# Editing a nanobody against an N-acetyltransferase domain-containing protein

The starting design is a nanobody (VHH) that meets its target, an N-acetyltransferase domain-containing protein, with all three CDR loops.

Target sequence: MLADGSHDIPPGKVVEVTTYLEMRRPPPARGGAMPEGCTIRHVTDPDPAWYRALFLRVGGADWLWFSRLRLSEAALGAAITDPGVEVYAVECQGRAEGLLELDSRDGESCELAYFGLTPALIGQGVGRALMNFAIERAFSRPITRFHVHTCQLDSPQALGFYRRAGFTPVRQSVEVSDDPRLTGDLPPEAGSHVPIFRP

Starting binder: EVQLQESGGGLVQAGGSLRLSCAASGSISSSAIMGWYRQAPGKQREVVAVINSGKKAFYVDSVKGRFTISRDNAKNTVYLQMNSLKPEDTAVYYCNVINVRRPGSQEWGKGTLVTVSS

A model of the two together, with the target as the first chain:
């Protein structure tokens, strides 16, 4: 348990204050169809290189998403092709511009593992449409819990977006990791709003 | 929180076989990826084989056809059957468990030495 007070973080690290949210029943249906020209594609055997490129564009570059980028190619392939994992791309004008990953491997719950859009899709209703799809897909099985987590490094809109979708915050944690820009998992210019503290 | 115990390393002549095992104790996700990595002297740690909870396996090219990874989900144990061993396989072999969910973690064993003599 963290005591009250100031807790110094070693140089070379990043800190995440992570909020965990869940939904135990599907909410009443919301309006909001996918905009014309965009489709959701189920990627049934994702190529790790394709996945890394999209992951960087939707989360790594702006929000310092790094966990998938830190995996070996073999480990990433194992993760994204697990039978309980579903990978979806939002495609607009023939280009992948969004990523949705659902993880139902434990059988009783589904995790919204990754949900992200490139800047090109922000403000066009794509996020709402993709979330409606994700909710319907998650509850197509008899799960008791659909859950997601987000941290302050993510888009500042993320927490409010999940709450408006019907998720409820249930706990928090603090996580400390090696800075992915210093380990080489991300370029130094990623997440430019987050300072780098070199050892 | 997660503790990994490797066994099965040792000295073997070229062409021989070894079977490594690694039991994970503590809190481990049912969806975790289990695997084997190795580090030869003076080299970087490299993947050897990984296996997902659905038992789909991935191998580095240099061991395909010679090594077989398997897992027992009930025992949280991963195995590496190593056949037709070569001196180039000499390394410390590390068990690895990866929680690929966010926030994820990687846990490493202390390693077991495999020495293949010519």
């Amino acid at each position: 348990m963290l005591a009250d007070g100031s807790h110094d973080i070693p140089p070379g690290k990043v800190v995440e204050v992570t909020t965990y949210l869940e939904m135990r029943r599907p909410p009443p249906a919301r309006g909001g169809a996918m905009p014309e020209g965009c489709t959701i594609r189920h990627v049934t055997d994702p190529d790790p290189a394709w996945y890394r490129a999209l992951f960087l564009r939707v989360g790594g570059a702006d929000w310092l998403w790094f966990s998938r980028l830190r995996l070996s190619e073999a480990a990433l392939g194992a993760a994204i092709t697990d039978p309980g994992v579903e990978v979806y791309a939002v495609e607009c004008q023939g280009r992948a511009e969004g990523l949705l990953e659902l993880d139902s491997r434990d059988g009783e719950s589904c995790e919204l593992a990754y949900f992200g859009l490139t800047p090109a899709l922000i403000g066009q209703g794509v996020g709402r449409a993709l979330m409606n799809f994700a909710i319907e897909r998650a509850f197509s099985r008899p799960i008791t819990r659909f859950h997601v987590h987000t941290c302050q490094l993510d888009s500042p809109q993320a927490l409010g977006f999940y709450r408006r979708a019907g998720f409820t915050p249930v706990r928090q944690s603090v996580e400390v990791s090696d800075d992915p820009r210093l380990t080489g998992d991300l370029p130094p210019e990623a997440g430019s709003h987050v300072p780098i503290f070199r050892p | 929180e997660v503790q990994l115990q490797e066994s099965g390393g040792g000295l073997v002549q070229a062409g021989g076989s070894l079977r490594l095992s690694c039991a994970a104790s503590g809190s481990i996700s049912s969806s975790a990826i289990m695997g084997w990595y190795r580090q030869a002297p003076g080299k970087q740690r490299e993947v050897v084989a990984v296996i997902n909870s659905g038992k789909k396996a991935f191998y580095v090219d240099s061991v395909k056809g010679r090594f077989t990874i398997s897992r027992d989900n009930a025992k949280n144990t991963v195995y590496l059957q190593m056949n037709s061993l070569k001196p180039e396989d000499t390394a410390v072999y590390y068990c690895n468990v990866i929680n690929v969910r966010r926030p994820g973690s990687q846990e490493w064993g202390k390693g077991t030495l495999v020495t293949v003599s010519s």

Numbering is sequential along each chain rather than following an antibody scheme. Every structure and outcome here comes from computation, and none from measurement.

Binder I33, V50, N52 and F58 cover a helical patch of small target residues: A74, G77, A78 and A79. Nearby, binder S53 hydrogen-bonds to target D82, and binder S31 to target R105. CDR3 supplies salt bridges, from R101 to target D103 and E111 and from R102 to target D154. This is the first working design, and a variant replaces it only by ranking higher.

## Variant 1: I33D, V50L, F58W

Together, I33D, V50L and F58W are expected to weaken binding sharply. All three original residues rest on the target's alanine-rich helix, and the variant has no reliable bound structure. A buried charge or extra bulk could plausibly spoil that close fit, but I can't separate the two. The working design stays.

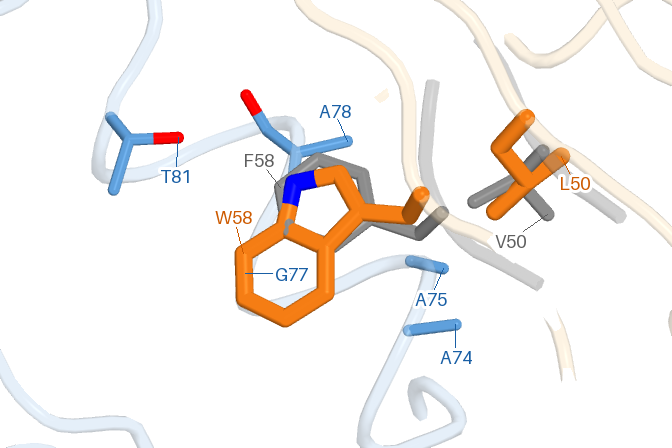
F58W and V50L, with old side chains in gray, new ones in orange, and target A74, A75, G77, A78 and T81 in blue. Dashes in these pictures mark polar contacts in a single prediction; the text follows the consensus of the predictions, so the two can differ.

## Variant 2: K55G, P103S, Q106T

Here's my read on K55G, P103S and Q106T: probably a loss in affinity, going by the prediction. Binder positions 55 and 106 have no consistent target contact before or after. P103 rests on target E175, whereas serine only brushes target S67 and R70, and binder S31 loses a hydrogen bond to target R105. The edits are dropped.

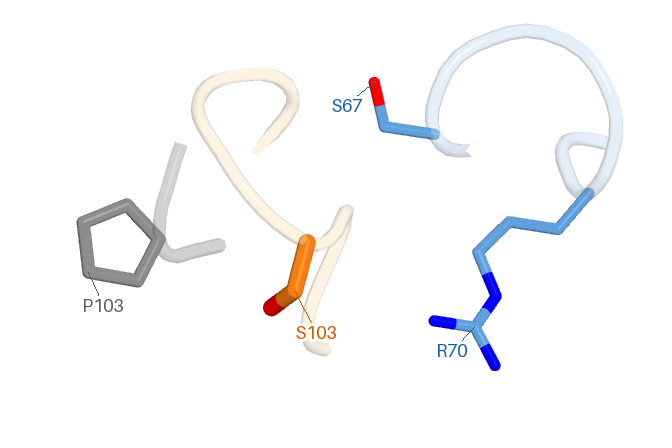
P103S near target S67 and R70, with the old binder overlaid on the new pose.

## Variant 3: N52H, F58M

With N52H and F58M, binding drops steeply, per the model. Binder N52 normally hydrogen-bonds to the backbone of target A78, while F58 lies over the same helix. With both replaced, the binder can't be placed with confidence. I suspect the short amide and flat ring suit this surface, and the working design keeps both.

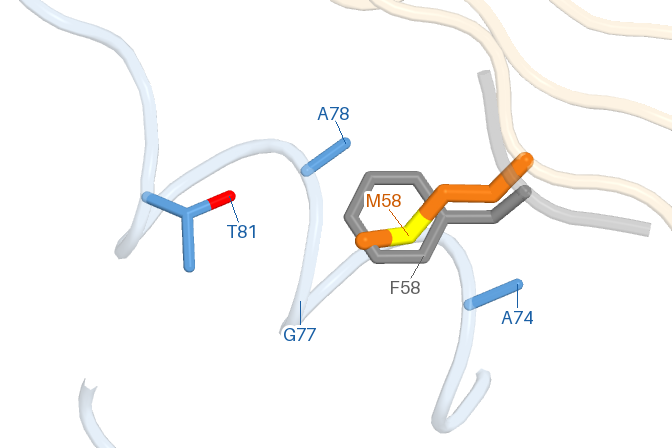
F58M beside target A74, G77, A78 and T81.

## Variant 4: S53M, R101Y, R102T, P103K

The set S53M, R101Y, R102T and P103K is predicted to be roughly binding-neutral. Both binder arginines lose their salt bridges, and M53 keeps only the backbone hydrogen bond to target D82. In exchange, binder Y101 packs broadly and hydrogen-bonds to target E101 and the A79 backbone, while binder K103 pairs with target E16. The trades seem to cancel, and none is carried forward.

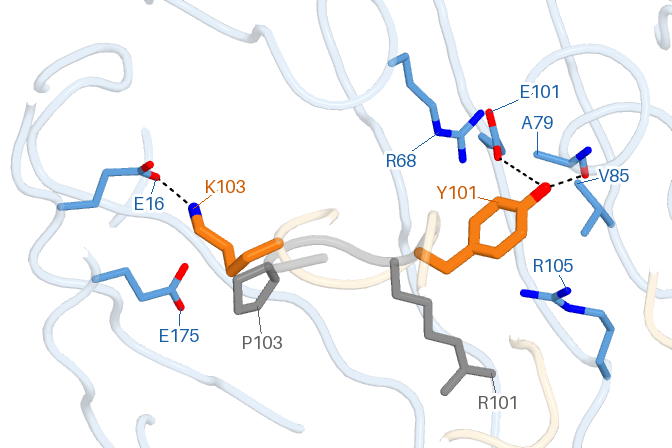
R101Y and P103K among target E16, R68, A79, V85, E101, R105 and E175.

## Variant 5: S53R, F58G

Once S53R and F58G are in, the modelled binder holds the target far more loosely. No dependable pose emerges, so I can only reason from the old contacts. Glycine removes the ring covering the target helix, and arginine may be too long to reproduce serine's bonding to target D82, despite the attractive charge. Neither edit is kept.

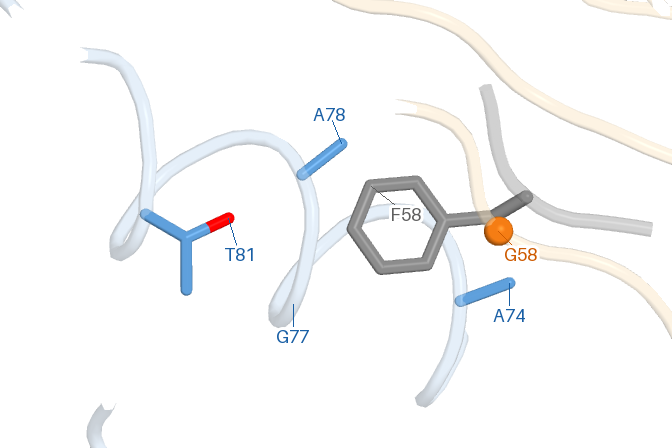
F58G beside target A74, G77, A78 and T81.

## Variant 6: S53Y, R102L

If S53Y and R102L are made, the binder is predicted to bind worse. Tyrosine only grazes target D82, where serine makes hydrogen bonds, and leucine gives up arginine's contacts with target H149 and D154. Binder S31 also loses part of its hold on target R105. New packing between binder P103 and target F66 apparently can't compensate, so the working design stands.

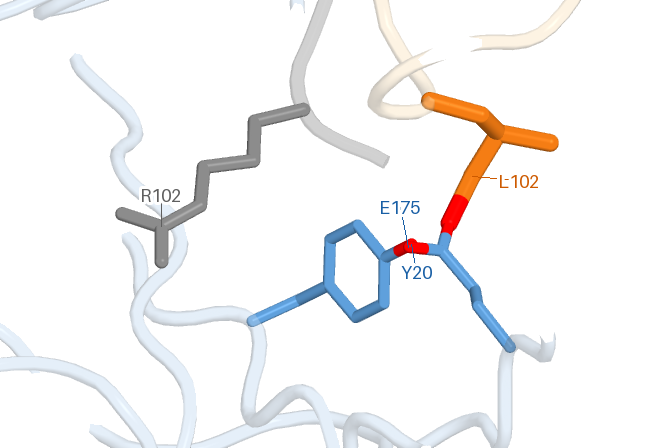
R102L near target Y20 and E175, with the old binder overlaid on the new pose.

## Variant 7: S30R, S31W, I33V, K56L

S30R, S31W, I33V and K56L are expected to weaken binding. Locally, much looks reasonable: binder W31 packs against target R105 and D106, and V33 keeps the helix contacts. But binder R30 forms no salt bridge, and L56 hardly reaches target T81. Farther off, binder V100 loses target R68 and A79, and binder R101 loses target D103, which may be the real cost. The set is discarded.

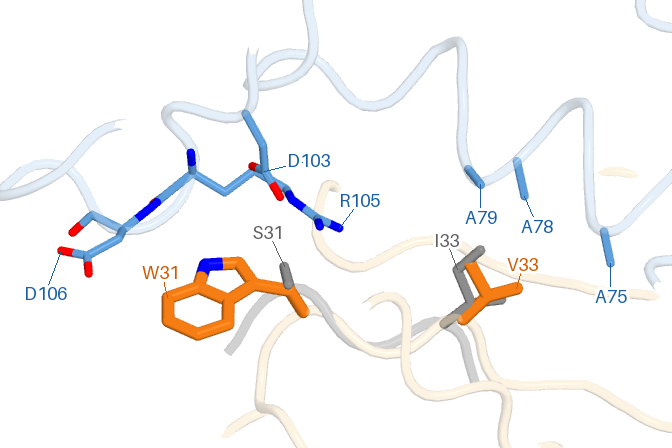
S31W and I33V with target A75, A78, A79, D103, R105 and D106.

## Variant 8: S31D, I33L, R101S

My read on S31D, I33L and R101S: probably no real difference in predicted affinity. Binder D31 gains a salt bridge to target R105, and L33 extends its packing to target A75. Binder S101 gives up two salt bridges but swaps a like-charge encounter with target R105 for a hydrogen bond. Arginine therefore looks replaceable given compensation, though the working design doesn't change.

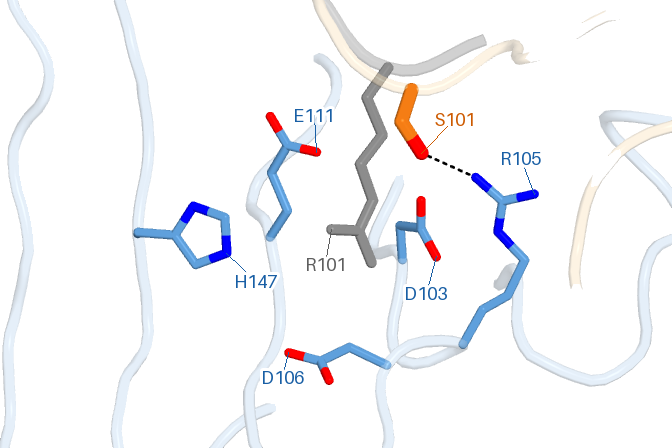
R101S among target D103, R105, D106, E111 and H147.

## Variant 9: S30Y, S53Y, V100M

Try S30Y, S53Y and V100M, and computed binding drops. Binder Y30 gains packing against target R105 and D106, and M100 against target R68 and L71. However, hydrogen bonds go missing between binder 53 and target D82, binder 100 and target R68, and binder 31 and target R105. Added bulk seems a poor exchange for them here, and the edits are left behind.

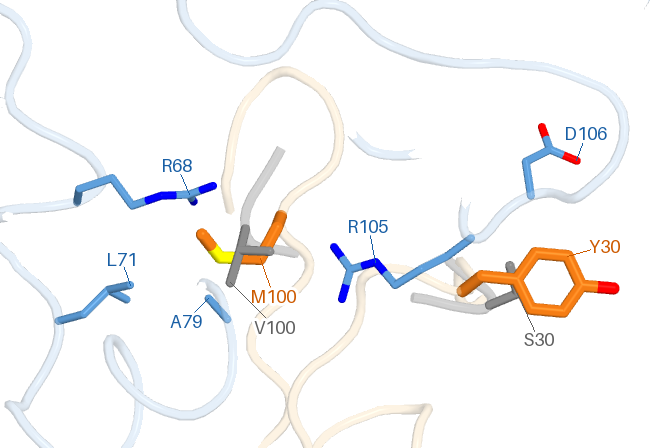
V100M and S30Y with target R68, L71, A79, R105 and D106.

## Variant 10: S31T, R102S

S31T with R102S is a predicted gain for binding. Binder T31 keeps the packing and backbone hydrogen bond to target R105, while S102 gives up the salt bridge to target D154. Binder Y37 and V50 pick up target S72 and A75 respectively, but V100 and R101 in CDR3 lose contacts. The binder may settle differently on the helix, though the contacts don't clearly explain the gain. This becomes the working design.

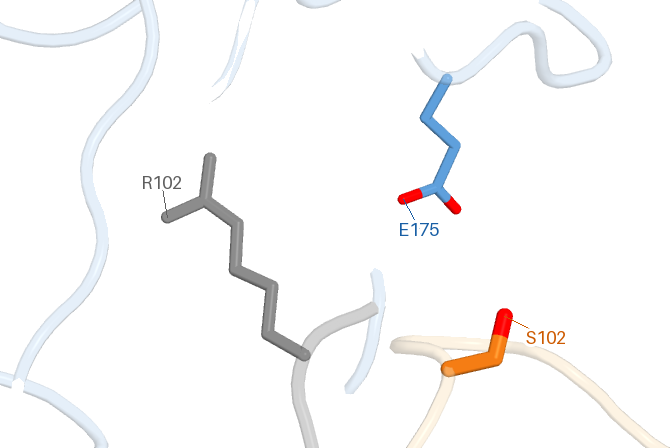
R102S near target E175, with the old binder overlaid on the new pose.

## Variant 11: V50T, S53T, P103G

With V50T, S53T and P103G in place, the binder is modelled to bind more loosely. That is despite binder T50 adding a hydrogen bond to the target A74 backbone and T53 still bonding to target D82. Binder G103 makes no lasting contact, and Y37 leaves target S72. Glycine might loosen CDR3, but the contacts give no clear answer. Nothing is adopted.

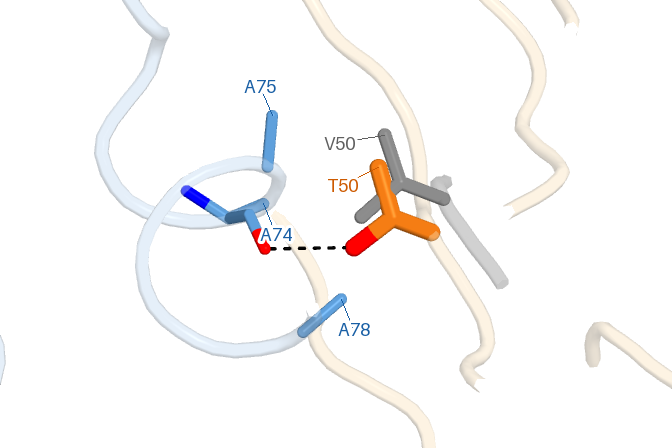
V50T beside target A74, A75 and A78.

## Variant 12: A32Y, K56R, P103S, G104E

Make A32Y, K56R, P103S and G104E, and the binder is expected to bind better. Where glycine merely skims the surface, binder E104 forms a salt bridge with target R68 and hydrogen bonds with target S67 and Y114. Binder R56 keeps the bridge to target D45 that lysine makes in the working design, and adds packing on target T81. Binder Y32 and S103 touch little or nothing.

An acid beside the target's arginines is my favored explanation, although no variant isolates it. All four edits join the working design.

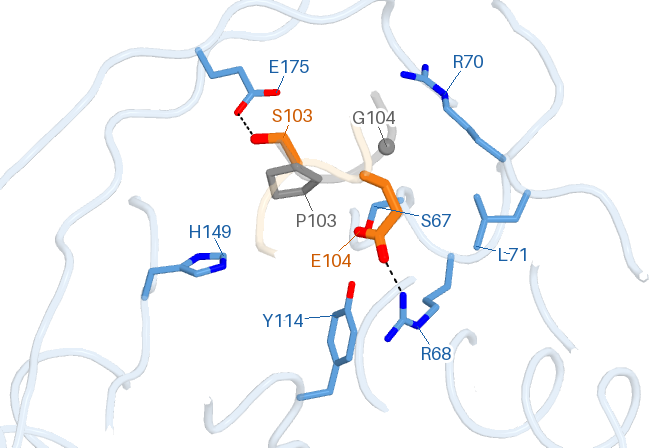
G104E and P103S with target S67, R68, R70, L71, Y114, H149 and E175.

## Variant 13: R101V, S102F

R101V and S102F are expected to weaken binding. Binder R101 now bridges to target D106 and E111 and hydrogen-bonds to target H147, and valine replaces none of that. Binder F102 trades target H149 for Y20. The tyrosine and serine tried earlier at 101 both make hydrogen bonds, so I infer that this site prefers a polar group. The working design stays.

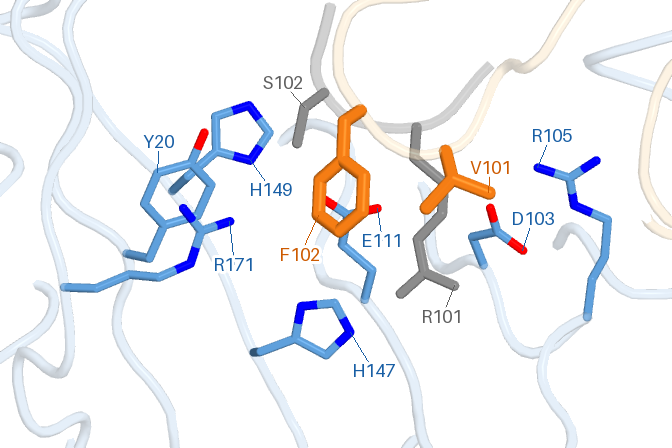
R101V and S102F with target Y20, D103, R105, E111, H147, H149 and R171.

## Variant 14: N52Y, S53T

Here's my read on N52Y and S53T: probably a large loss in affinity, as modelled. The original pair hydrogen-bonds to target A78 and D82, and the variant yields no trustworthy pose. Since threonine at 53 still docks in variant 11, bulky tyrosine at 52 is the likelier culprit. Both edits are dropped.

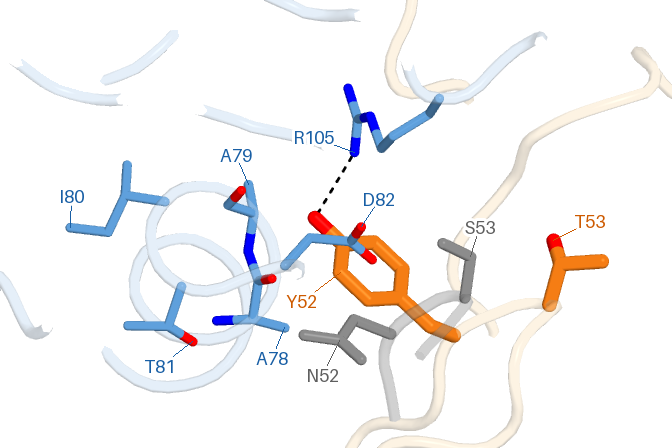
N52Y and S53T with target A78, A79, I80, T81, D82 and R105.

## Variant 15: V100P, S102R, S105I

With V100P, S102R and S105I, binding rises, per the model. Binder P100 packs against target R105 and makes a backbone hydrogen bond to target R68. The restored R102 now pairs with target E175, rather than D154, and its backbone bonds to target R70. Binder I105 has no regular contact, while N52 gains a hydrogen bond to target T81 and T31 loses one to target R105.

Proline may help preshape the loop. Arginine leaves position 102 in one improved variant and returns in another, suggesting that its value depends on its neighbors. All three edits are carried forward.

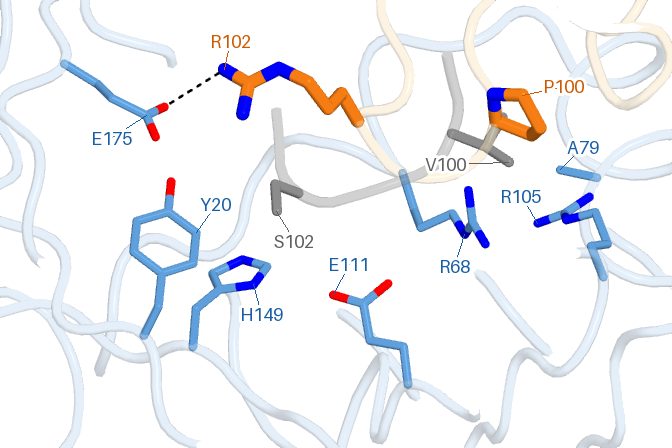
V100P and S102R with target Y20, R68, A79, R105, E111, H149 and E175.

## Variant 16: S53G, P100F

S53G with P100F is a computed loss for binding. Glycine can bond to target D82 only through its backbone. Binder F100 packs more widely than proline but loses the backbone hydrogen bond to target R68, and binder R102 loses its own to target R70. As in variant 9, bulk may be displacing useful polar contacts. Neither edit is kept.

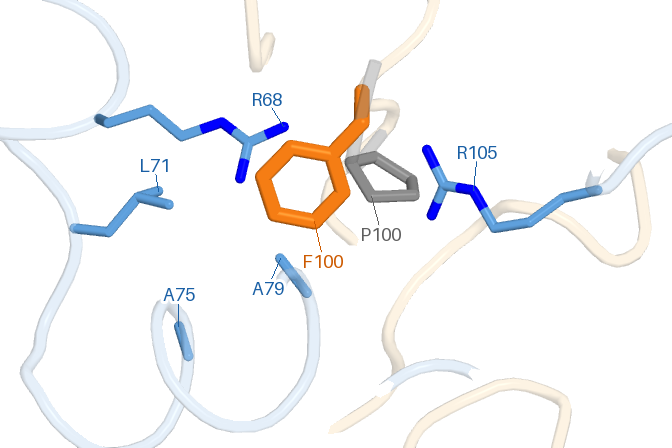
P100F among target R68, L71, A75, A79 and R105.

## Variant 17: V50W, F58Y

Once V50W and F58Y are made, the binder is predicted to bind more loosely. Both add local contacts: binder W50 reaches target A75, and Y58 hydrogen-bonds to target T81 and the G77 backbone. Yet binder I33 loses target A79, and binder R101 loses its bonds to target D103. The larger residues may shift the binder at the expense of other loops. The working design stands.

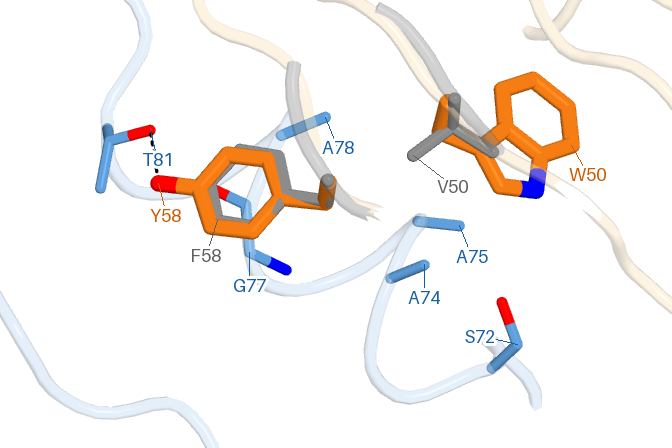
F58Y and V50W with target S72, A74, A75, G77, A78 and T81.

## The final design

The overall best is variant 15, which has a confidently modelled interface and is predicted to bind far better than the start. It carries S31T, A32Y, K56R, V100P, P103S, G104E and S105I, with position 102 back at arginine.

Final binder: EVQLQESGGGLVQAGGSLRLSCAASGSISSTYIMGWYRQAPGKQREVVAVINSGKRAFYVDSVKGRFTISRDNAKNTVYLQMNSLKPEDTAVYYCNVINPRRSEIQEWGKGTLVTVSS

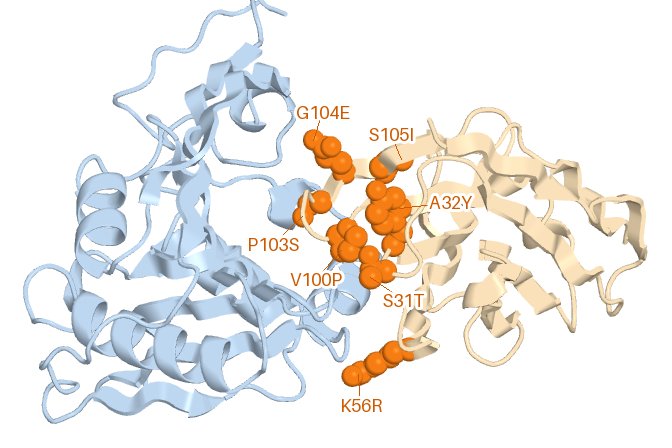
The final complex, with the target in pale blue, the binder in pale orange, and side chains that differ from the start as orange spheres.

## What this target wants

The predictions favor a close, modestly sized hydrophobic face over the target's A74 to A79 stretch, supplied by binder I33, V50 and F58. Beside it they favor small polar residues: N52 for target A78 and T81, S53 for target D82, and T31 against target R105. At the edge, binder R56 offers a positive charge to target D45.

In CDR3, they favor a compact residue at 100 and a hydrogen-bonding side chain at 101, where arginine reaches target D103, D106 and E111. Binder R102 pairs with target E175, while binder S103 and E104 present polar and acidic groups to target R68 and R70. These residues are tested in groups, so individual credit is uncertain.

Above all, the predictions argue against disturbing binder N52 or F58, since every variant that changes either fares worse, usually by a lot. Bulk at 50 or 100 and a purely hydrophobic residue at 101 also look unfavorable. Judge an edit across the whole interface, because new local contacts often come with losses in another loop.